Designing an antibody against an insect acyl-CoA-binding protein

The target is a putative acyl-CoA-binding protein from Neoptera, possibly one domain of it. The site spans several helices and nearby loops, mixing hydrophobic and charged side chains.

Target sequence: MHVITLKEKFRWAAENVKNLKEKPNEDELLEIYALYKQAEFGDCNNPQPNFLDFIGIAKWLSWNSKKGLPSENAMEEYIKHTEAIVKKYGLKE

Starting antibody Fv: VH: EVKLVESGGGLVQPGGSLKLSCATSGFTLSKADSYWVRQNSEKRLEWVAFIVRFGDLTFYADIVKGRFTISRDNAKNTLYLQMSRLKSEDTAMYYCTRLSLLFSLDLDLESLLEDWGQGTLVTVSA VL: DIQMTQTTSSLSASLGDRVTISCRASQDISDKLNWYQQKPDGTVKLLIFYASKLESGVPSRFSGSGSGTDYSLTISNLEQEDIATYFCQQGGSNPATFGGGTKLEIL

Modelled complex:
Amino acid sequence: MHVITLKEKFRWAAENVKNLKEKPNEDELLEIYALYKQAEFGDCNNPQPNFLDFIGIAKWLSWNSKKGLPSENAMEEYIKHTEAIVKKYGLKE
Amino acid sequence: EVKLVESGGGLVQPGGSLKLSCATSGFTLSKADSYWVRQNSEKRLEWVAFIVRFGDLTFYADIVKGRFTISRDNAKNTLYLQMSRLKSEDTAMYYCTRLSLLFSLDLDLESLLEDWGQGTLVTVSA
Amino acid sequence: DIQMTQTTSSLSASLGDRVTISCRASQDISDKLNWYQQKPDGTVKLLIFYASKLESGVPSRFSGSGSGTDYSLTISNLEQEDIATYFCQQGGSNPATFGGGTKLEIL
């Protein structure tokens, strides 16, 4: 009997967000983007992007807001938020 | 349903001013980044100004910097473009747009101009 | 700024034809390429995002392809309503920049 690991649940959640019926709002997208980056790469060490790159700035700020969150905690939060998103928007078949 | 409706265009002489409005509905204006994009007489699309949701930061194309001001009134759900010292090269159809973010397959984020208004024509002519 | 080039400014085709419109970026944009349709009345709608994904409500006869710096929009089984100008736009960095457009006329 195989017990599903935290990392396996995290990977499945990441696949599910690619297969939503409807697009999440930008706050939801940035939150799960930030949690994904924190879980995979830890604290953001990138310099702030060029001021005209406001998408890059939004991504950088959201990732930095997770500074200090351990990888396993970020995975748990990612799964929680993506499960709520899947419930809200539904999955494609 | 997301809607954007531009108004305030018209005929103006060089050196004049106009204020464009973009009435929005179907989304929260304060939580979205927005562009003004224009289509010039040669049919090229070019960005003019954008305003980001964080801190209401504003950015302008070099050719309009110092002459145009983008702003928004969240209570009225309205985006504005104040244009001053207008030149003949400012003649264009002006669109307001809503920027959206989407995941790529590798879970990066891409920006796109998902929603466009119908446009309002500005003609600068002597 | 990233420059976007559509070398073909206009195309003519017949109803039912398949056409391909090309777009080139001045640098790798990692599939962050969007396509827009501008109808003759000036209205603009998103068709394709992230190089190949259809926006909701867009007919499946539209498709996008490409990678790196080179991208294409393909329209199969052309219909009268497809008379429009098609623009590419890179979404990889701000500011947004657009190709010069390709006007499609149906004979």

Numbering is sequential along each chain. Every structure and outcome here comes from a prediction model, not an experiment. Each mutant is built on and compared with the incumbent, the best design so far.

Problem: Heavy-chain V52 packs against target F54, heavy-chain D106 has no steady partner, and light-chain K32 sits near like-charged target K59. What does heavy-chain V52N/D106P with light-chain K32N do?

Solution: It comes out far behind in the prediction. No reliable pose emerges, so the cause is unclear.

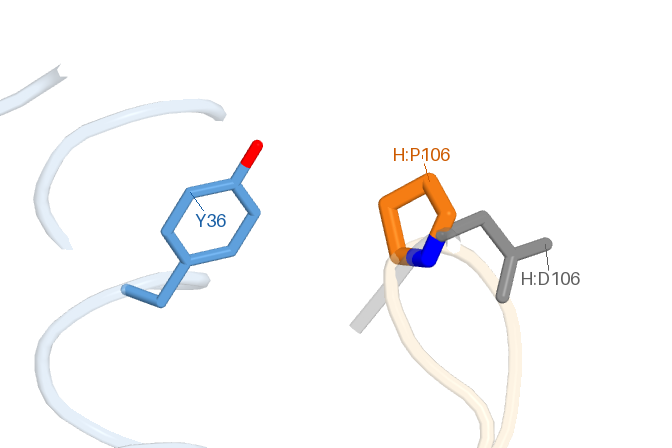
Heavy-chain D106P is overlaid on the starting pose near target Y36, with the old side chain gray, the new orange and the target blue. Dashes in these pictures mark polar contacts in a single prediction; a bond that most other predictions lack is treated as absent in the text.

Problem: Heavy-chain L101 touches target E26, L30 and I55; L102 touches target K23; F103 touches target L29, I32 and Y33. Light-chain N94 meets target D53 and F54. How does heavy-chain L101I/L102V/F103M with light-chain N94I fare?

Solution: The modelled interaction gets stronger, making this the incumbent. Heavy-chain I101 keeps target E26 and I55, V102 grazes target K23, and M103 meets target V17 and L29. Light-chain I94 lies against target L52 and F54. Flexible methionine and nonpolar isoleucine may suit these hydrophobic patches, though neither is tested alone.

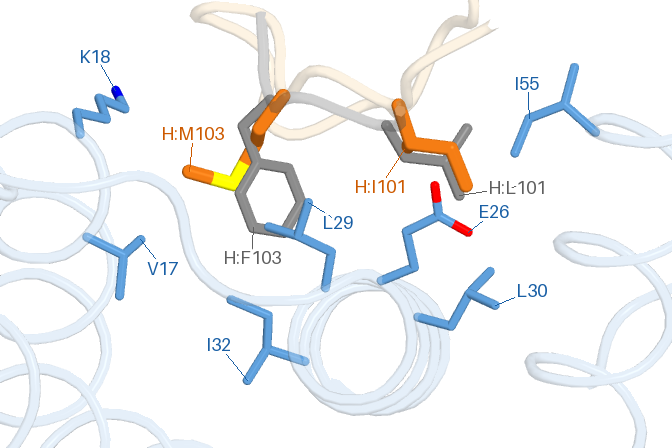
Heavy-chain L101I/F103M appears with target V17, E26, L29 and I55.

Problem: Heavy-chain L99 grazes target E26, M103 touches target V17 and L29, D108 pairs with target K59, and S111 touches target I55. What follows from heavy-chain L99M/M103I/D108F/S111N?

Solution: The mutant is far inferior by the score and has no dependable pose. Removing the salt bridge may contribute.

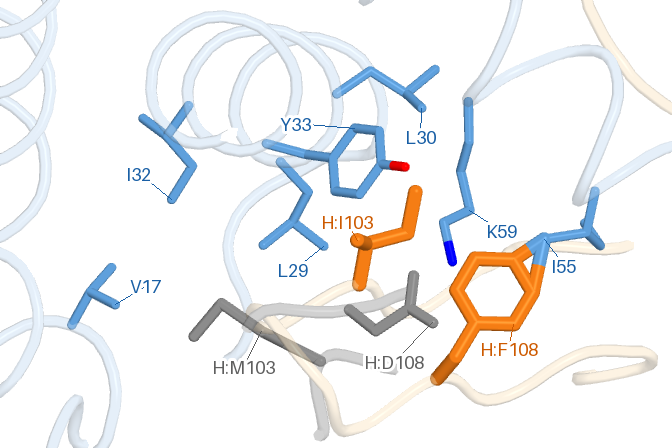
Heavy-chain M103I/D108F appears with target V17, L29 and K59.

Problem: Heavy-chain F59 covers target F51, L52 and F54, while S100 and V102 brush target K23, and S100 also target E26. What about heavy-chain F59N/S100D/V102L?

Solution: It falls far behind, and the model cannot place it confidently. Asparagine may cover the hydrophobic patch poorly, and aspartate may repel target E26.

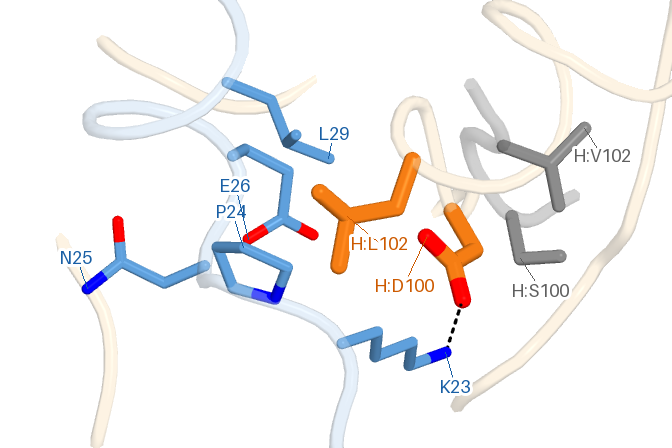
Heavy-chain S100D/V102L appears with target K23 and E26.

Problem: Heavy-chain L57 touches target F54, L99 grazes target E26, and L107 rests on target A14, K18 and Y36. How does heavy-chain L57S/L99F/L107Y compare?

Solution: The modelled interaction weakens. Heavy-chain Y107 keeps those partners and hydrogen-bonds to target K18, and F99 reaches target I55. However, heavy-chain S57 loses contact, L109 loses its backbone hydrogen bond to target K59, and like charges approach across the interface, perhaps outweighing the gains.

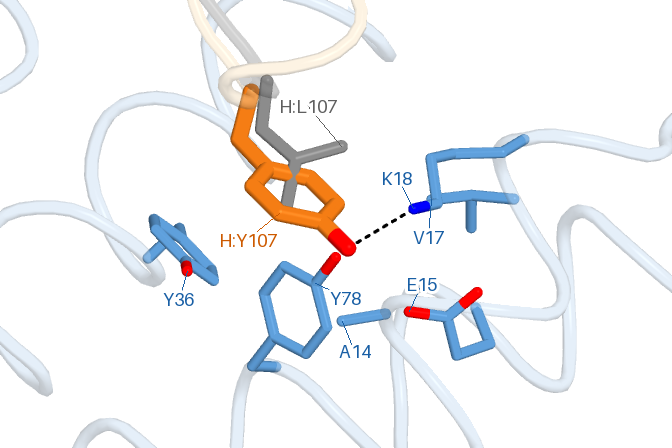
Heavy-chain L107Y appears with target A14, K18 and Y36.

Problem: Heavy-chain V52 touches target F54, and L107 touches target A14, K18 and Y36. What does heavy-chain V52N/L107G do?

Solution: The prediction puts it far behind. Heavy-chain N52 has no steady contact and G107 only skims target Y33. The likely cost is hydrophobic packing lost with nothing to replace it.

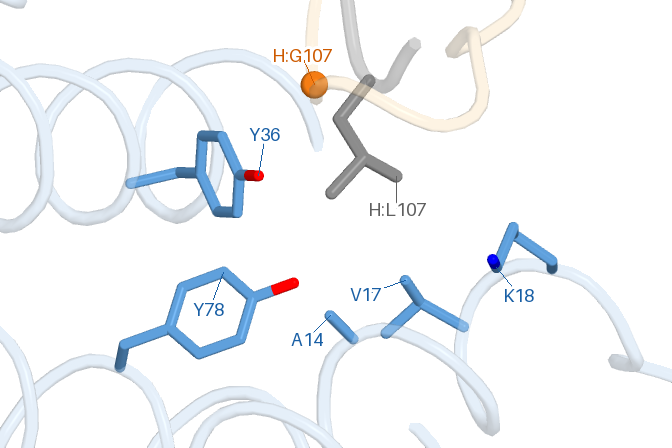
Heavy-chain L107G appears with target A14, K18 and Y36.

Problem: Heavy-chain R53 forms a salt bridge with target E26, heavy-chain L107 holds the same patch, and light-chain S93 lacks a partner. How does heavy-chain R53K/L107G with light-chain S93T fare?

Solution: By the score it is far inferior, with no trustworthy pose. Lysine keeps the charge, so the vacated leucine patch is a plausible suspect.

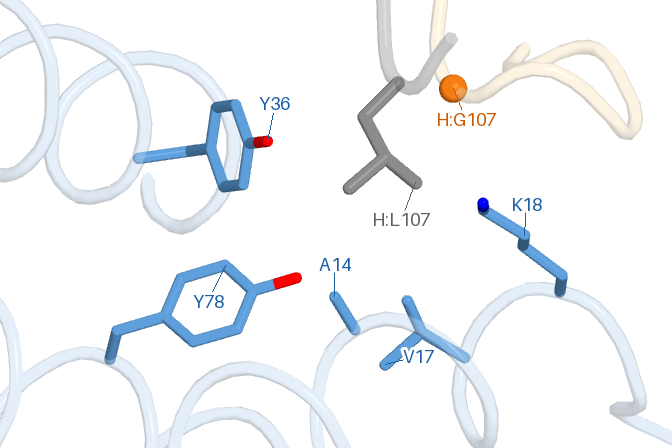
Heavy-chain L107G is shown beside target A14, K18 and Y36.

Problem: Heavy-chain L57 touches target F54, D106 has no steady partner, and L107 touches target A14, K18 and Y36. What comes of heavy-chain L57R/D106P/L107G?

Solution: It comes out ahead in the prediction and becomes the incumbent. Heavy-chain R57 retains target F54, P106 packs against target Y36, and G107 skims target Y33, Y36 and K37. Both loop mutations appeared separately in losing mutants. Together, glycine's flexibility may let proline take over some of leucine's packing, though arginine could also contribute.

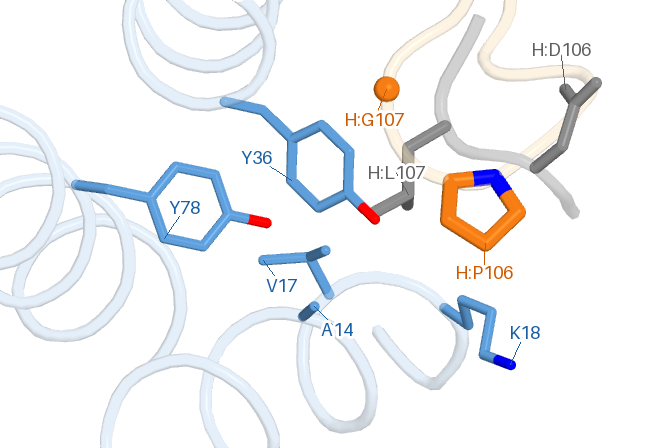
Heavy-chain D106P/L107G appears with target A14, K18 and Y36.

Problem: Neither heavy-chain L99 nor light-chain P95 steadily touches the target. What does heavy-chain L99N with light-chain P95F change?

Solution: The prediction is about level, and the incumbent stays. The asparagine grazes target E26 and the phenylalanine target F54, probably too lightly to matter.

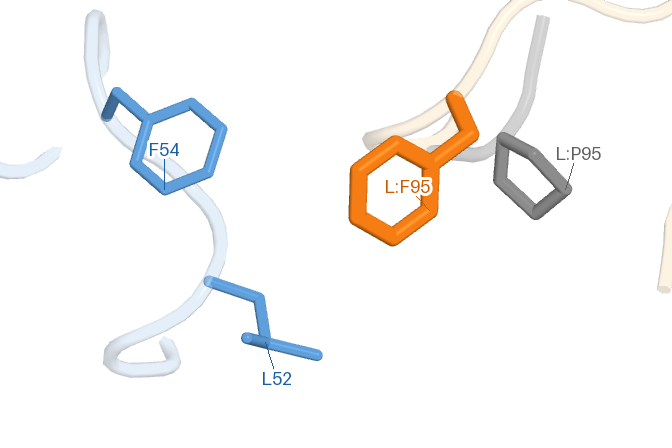
Light-chain P95F appears with target L52 and F54.

Problem: Heavy-chain V52 touches target F54, and S111 touches target I55. How does heavy-chain V52N/S111T compare?

Solution: It roughly ties and is not kept. Heavy-chain N52 loses contact, while T111 retains target I55. Valine therefore seems dispensable in this setting, despite the earlier losses involving V52N.

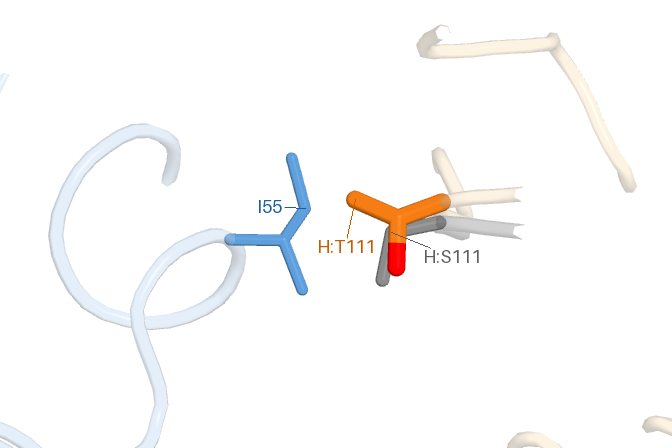
Heavy-chain S111T appears with target I55.

Problem: Heavy-chain K31 grazes target E26, and I101 touches target E26 and I55. Heavy-chain L109 packs against target L29, L30, Y33 and K59, also making a backbone hydrogen bond to that lysine. What about heavy-chain K31H/I101Q/L109W?

Solution: It lands far behind, without a reliable pose. Tryptophan may overfill leucine's space, and glutamine may be too polar for its surroundings.

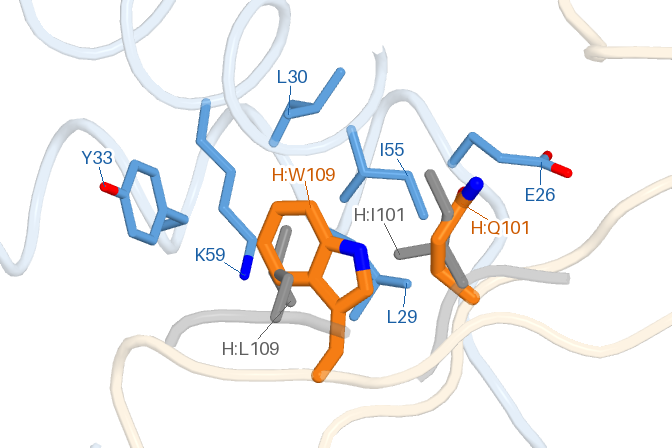
Heavy-chain I101Q/L109W appears with target L29, L30, Y33 and I55.

Problem: Heavy-chain D33 brushes target F54, and E114 forms a salt bridge with target K23. What follows from heavy-chain D33V/E114S?

Solution: The mutant is superior by the score and becomes the incumbent. Neither new residue makes steady contact, but heavy-chain R98 pairs with target E26, heavy-chain I101 reaches target L30, and light-chain E55 pairs with target K23. Shedding two acids near target E26 may allow a better fit.

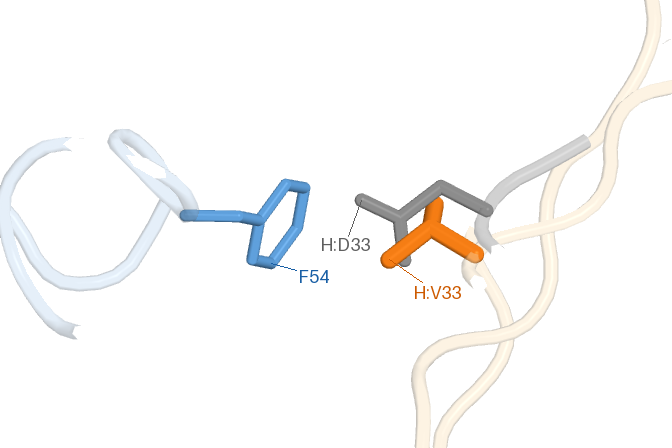
Heavy-chain D33V appears with target F54.

Problem: Heavy-chain F50 touches target F54, V102 grazes target K23 and L29, and G107 skims target Y33, Y36 and K37. Light-chain E55 pairs with target K23. How does heavy-chain F50I/V102L/G107W with light-chain E55G fare?

Solution: The modelled interaction gets weaker. Heavy-chain I50, L102 and W107 pack against target F54, K23 and Y36 respectively, but light-chain G55 makes no contact. Losing that salt bridge, or glycine's flexibility beside heavy-chain P106, may be responsible.

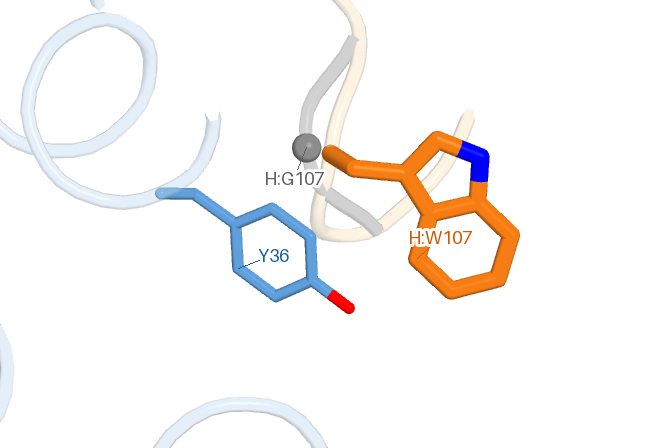
Heavy-chain G107W appears with target Y36.

Problem: Heavy-chain I101 packs against target E26, L30 and I55, with a backbone hydrogen bond to the glutamate. Heavy-chain S111 also touches target I55. What does heavy-chain I101K/S111L do?

Solution: It comes out far behind, and its pose is uncertain. Lysine may bring charge into a hydrophobic contact, while leucine may crowd target I55.

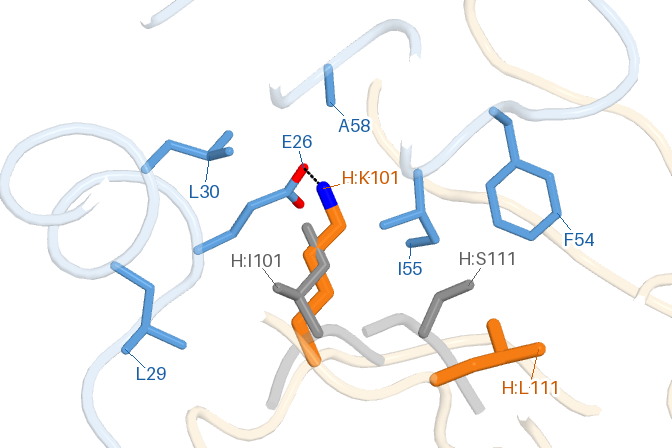
Heavy-chain I101K/S111L appears with target E26, L30 and I55.

Problem: Heavy-chain S104 has no steady partner, and light-chain E55 pairs with target K23. What comes of heavy-chain S104V with light-chain E55D?

Solution: The prediction puts it ahead, so it becomes the incumbent. Light-chain D55 keeps the salt bridge. Heavy-chain V104 makes no steady contact, but nearby P106 gains packing against target A14 and Y36, suggesting a better-seated loop.

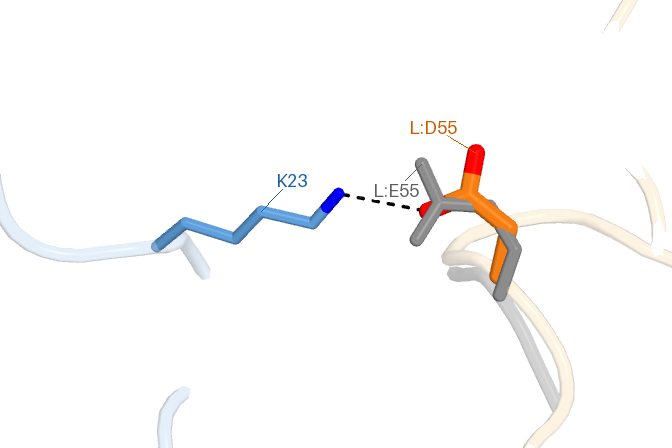
Light-chain E55D appears with target K23.

Problem: Heavy-chain R53 grazes target A58, I101 touches target E26, L30 and I55, and E110 brushes target I55 and K59. How does heavy-chain R53F/I101M/E110P compare?

Solution: The modelled interaction gets much weaker. Heavy-chain M101 keeps all its partners, F53 grazes target F54, and P110 loses contact. These contacts explain little; proline may distort the loop beside heavy-chain L109.

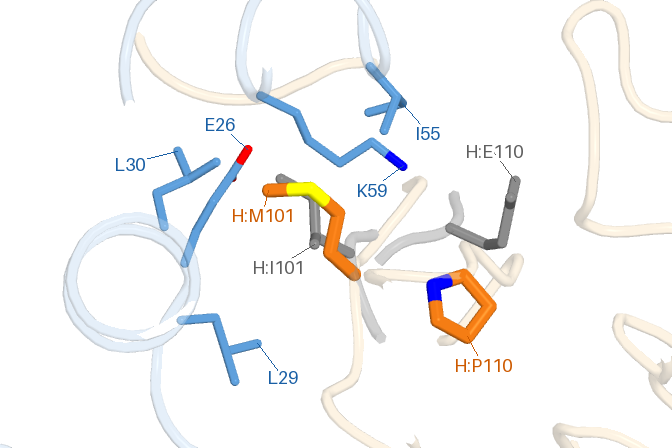
Heavy-chain I101M/E110P appears with target L30, I55 and K59.

Problem: Heavy-chain I101 touches target E26, L30 and I55; P106 touches target A14, K18 and Y36; S111 touches target I55. Light-chain D55 pairs with target K23. What about heavy-chain I101L/P106D/S111T with light-chain D55E?

Solution: It is inferior by the score. The conservative mutations keep their partners. Heavy-chain D106 retains target Y36 and pairs with target K18, but loses target A14 and approaches like-charged target E15. That repulsion and the loss of proline's rigidity are plausible costs.

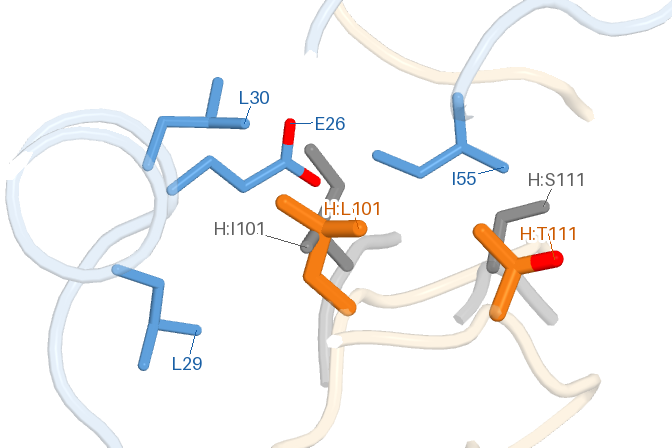
Heavy-chain I101L/S111T appears with target E26, L30 and I55.

Problem: Heavy-chain T58 and light-chain D31 and P95 all lack steady target contacts. What does heavy-chain T58K with light-chain D31G/P95F change?

Solution: The prediction barely moves, and the incumbent stays. Only light-chain F95 finds a partner, target L52, perhaps offset by heavy-chain F50 losing target F54.

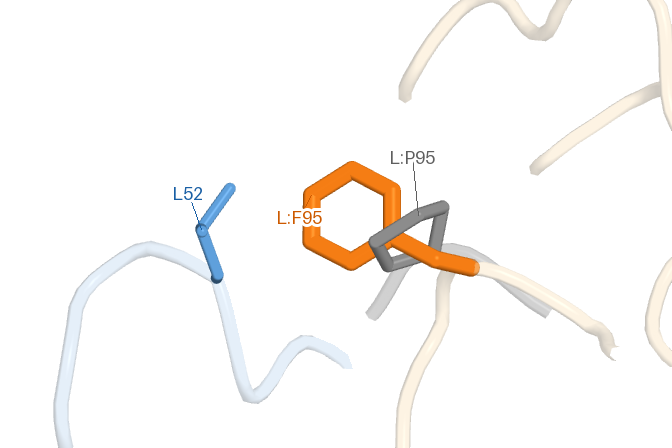
Light-chain P95F appears with target L52.

The best design carries heavy-chain D33V/L57R/L101I/L102V/F103M/S104V/D106P/L107G/E114S and light-chain E55D/N94I. It comes out far ahead of the start, with a confidently predicted interface.

Final sequence: VH: EVKLVESGGGLVQPGGSLKLSCATSGFTLSKAVSYWVRQNSEKRLEWVAFIVRFGDRTFYADIVKGRFTISRDNAKNTLYLQMSRLKSEDTAMYYCTRLSIVMVLPGDLESLLSDWGQGTLVTVSA VL: DIQMTQTTSSLSASLGDRVTISCRASQDISDKLNWYQQKPDGTVKLLIFYASKLDSGVPSRFSGSGSGTDYSLTISNLEQEDIATYFCQQGGSIPATFGGGTKLEIL

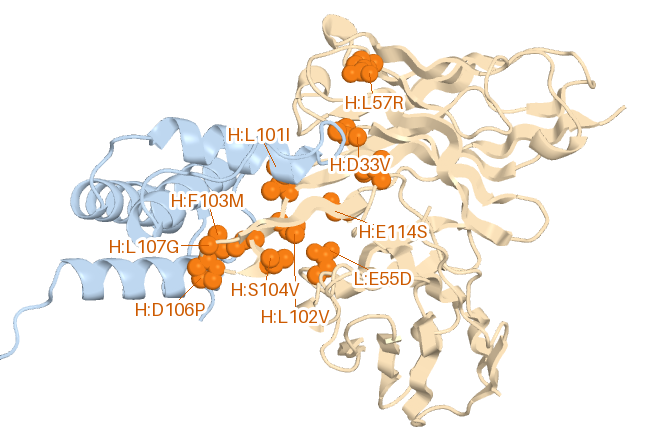
The final complex shows the target in pale blue, the binder in pale orange and mutated side chains as orange spheres.

The predictions favor a long third heavy-chain loop laying nonpolar side chains against the target's helices: I101 on target L30 and I55, M103 on target V17, L29 and I32, and L109 on target L29, L30 and Y33. They favor heavy-chain P106, paired with G107, against target A14, K18 and Y36, and a small serine or threonine at heavy-chain 111. Target F51, L52 and F54 take hydrophobic cover, notably from heavy-chain F50 and F59 and light-chain I94.

Complementary charges complete the modelled interface: heavy-chain K31 with target D27, R98 with target E26, D108 with target K59, and light-chain D55 with target K23. Since mutations came in groups, the cautions are tentative: avoid polar residues at heavy-chain 59 and 101, bulk at 109 and 111, proline at 110, glycine at 107 without the preceding proline, and extra acids near target E26.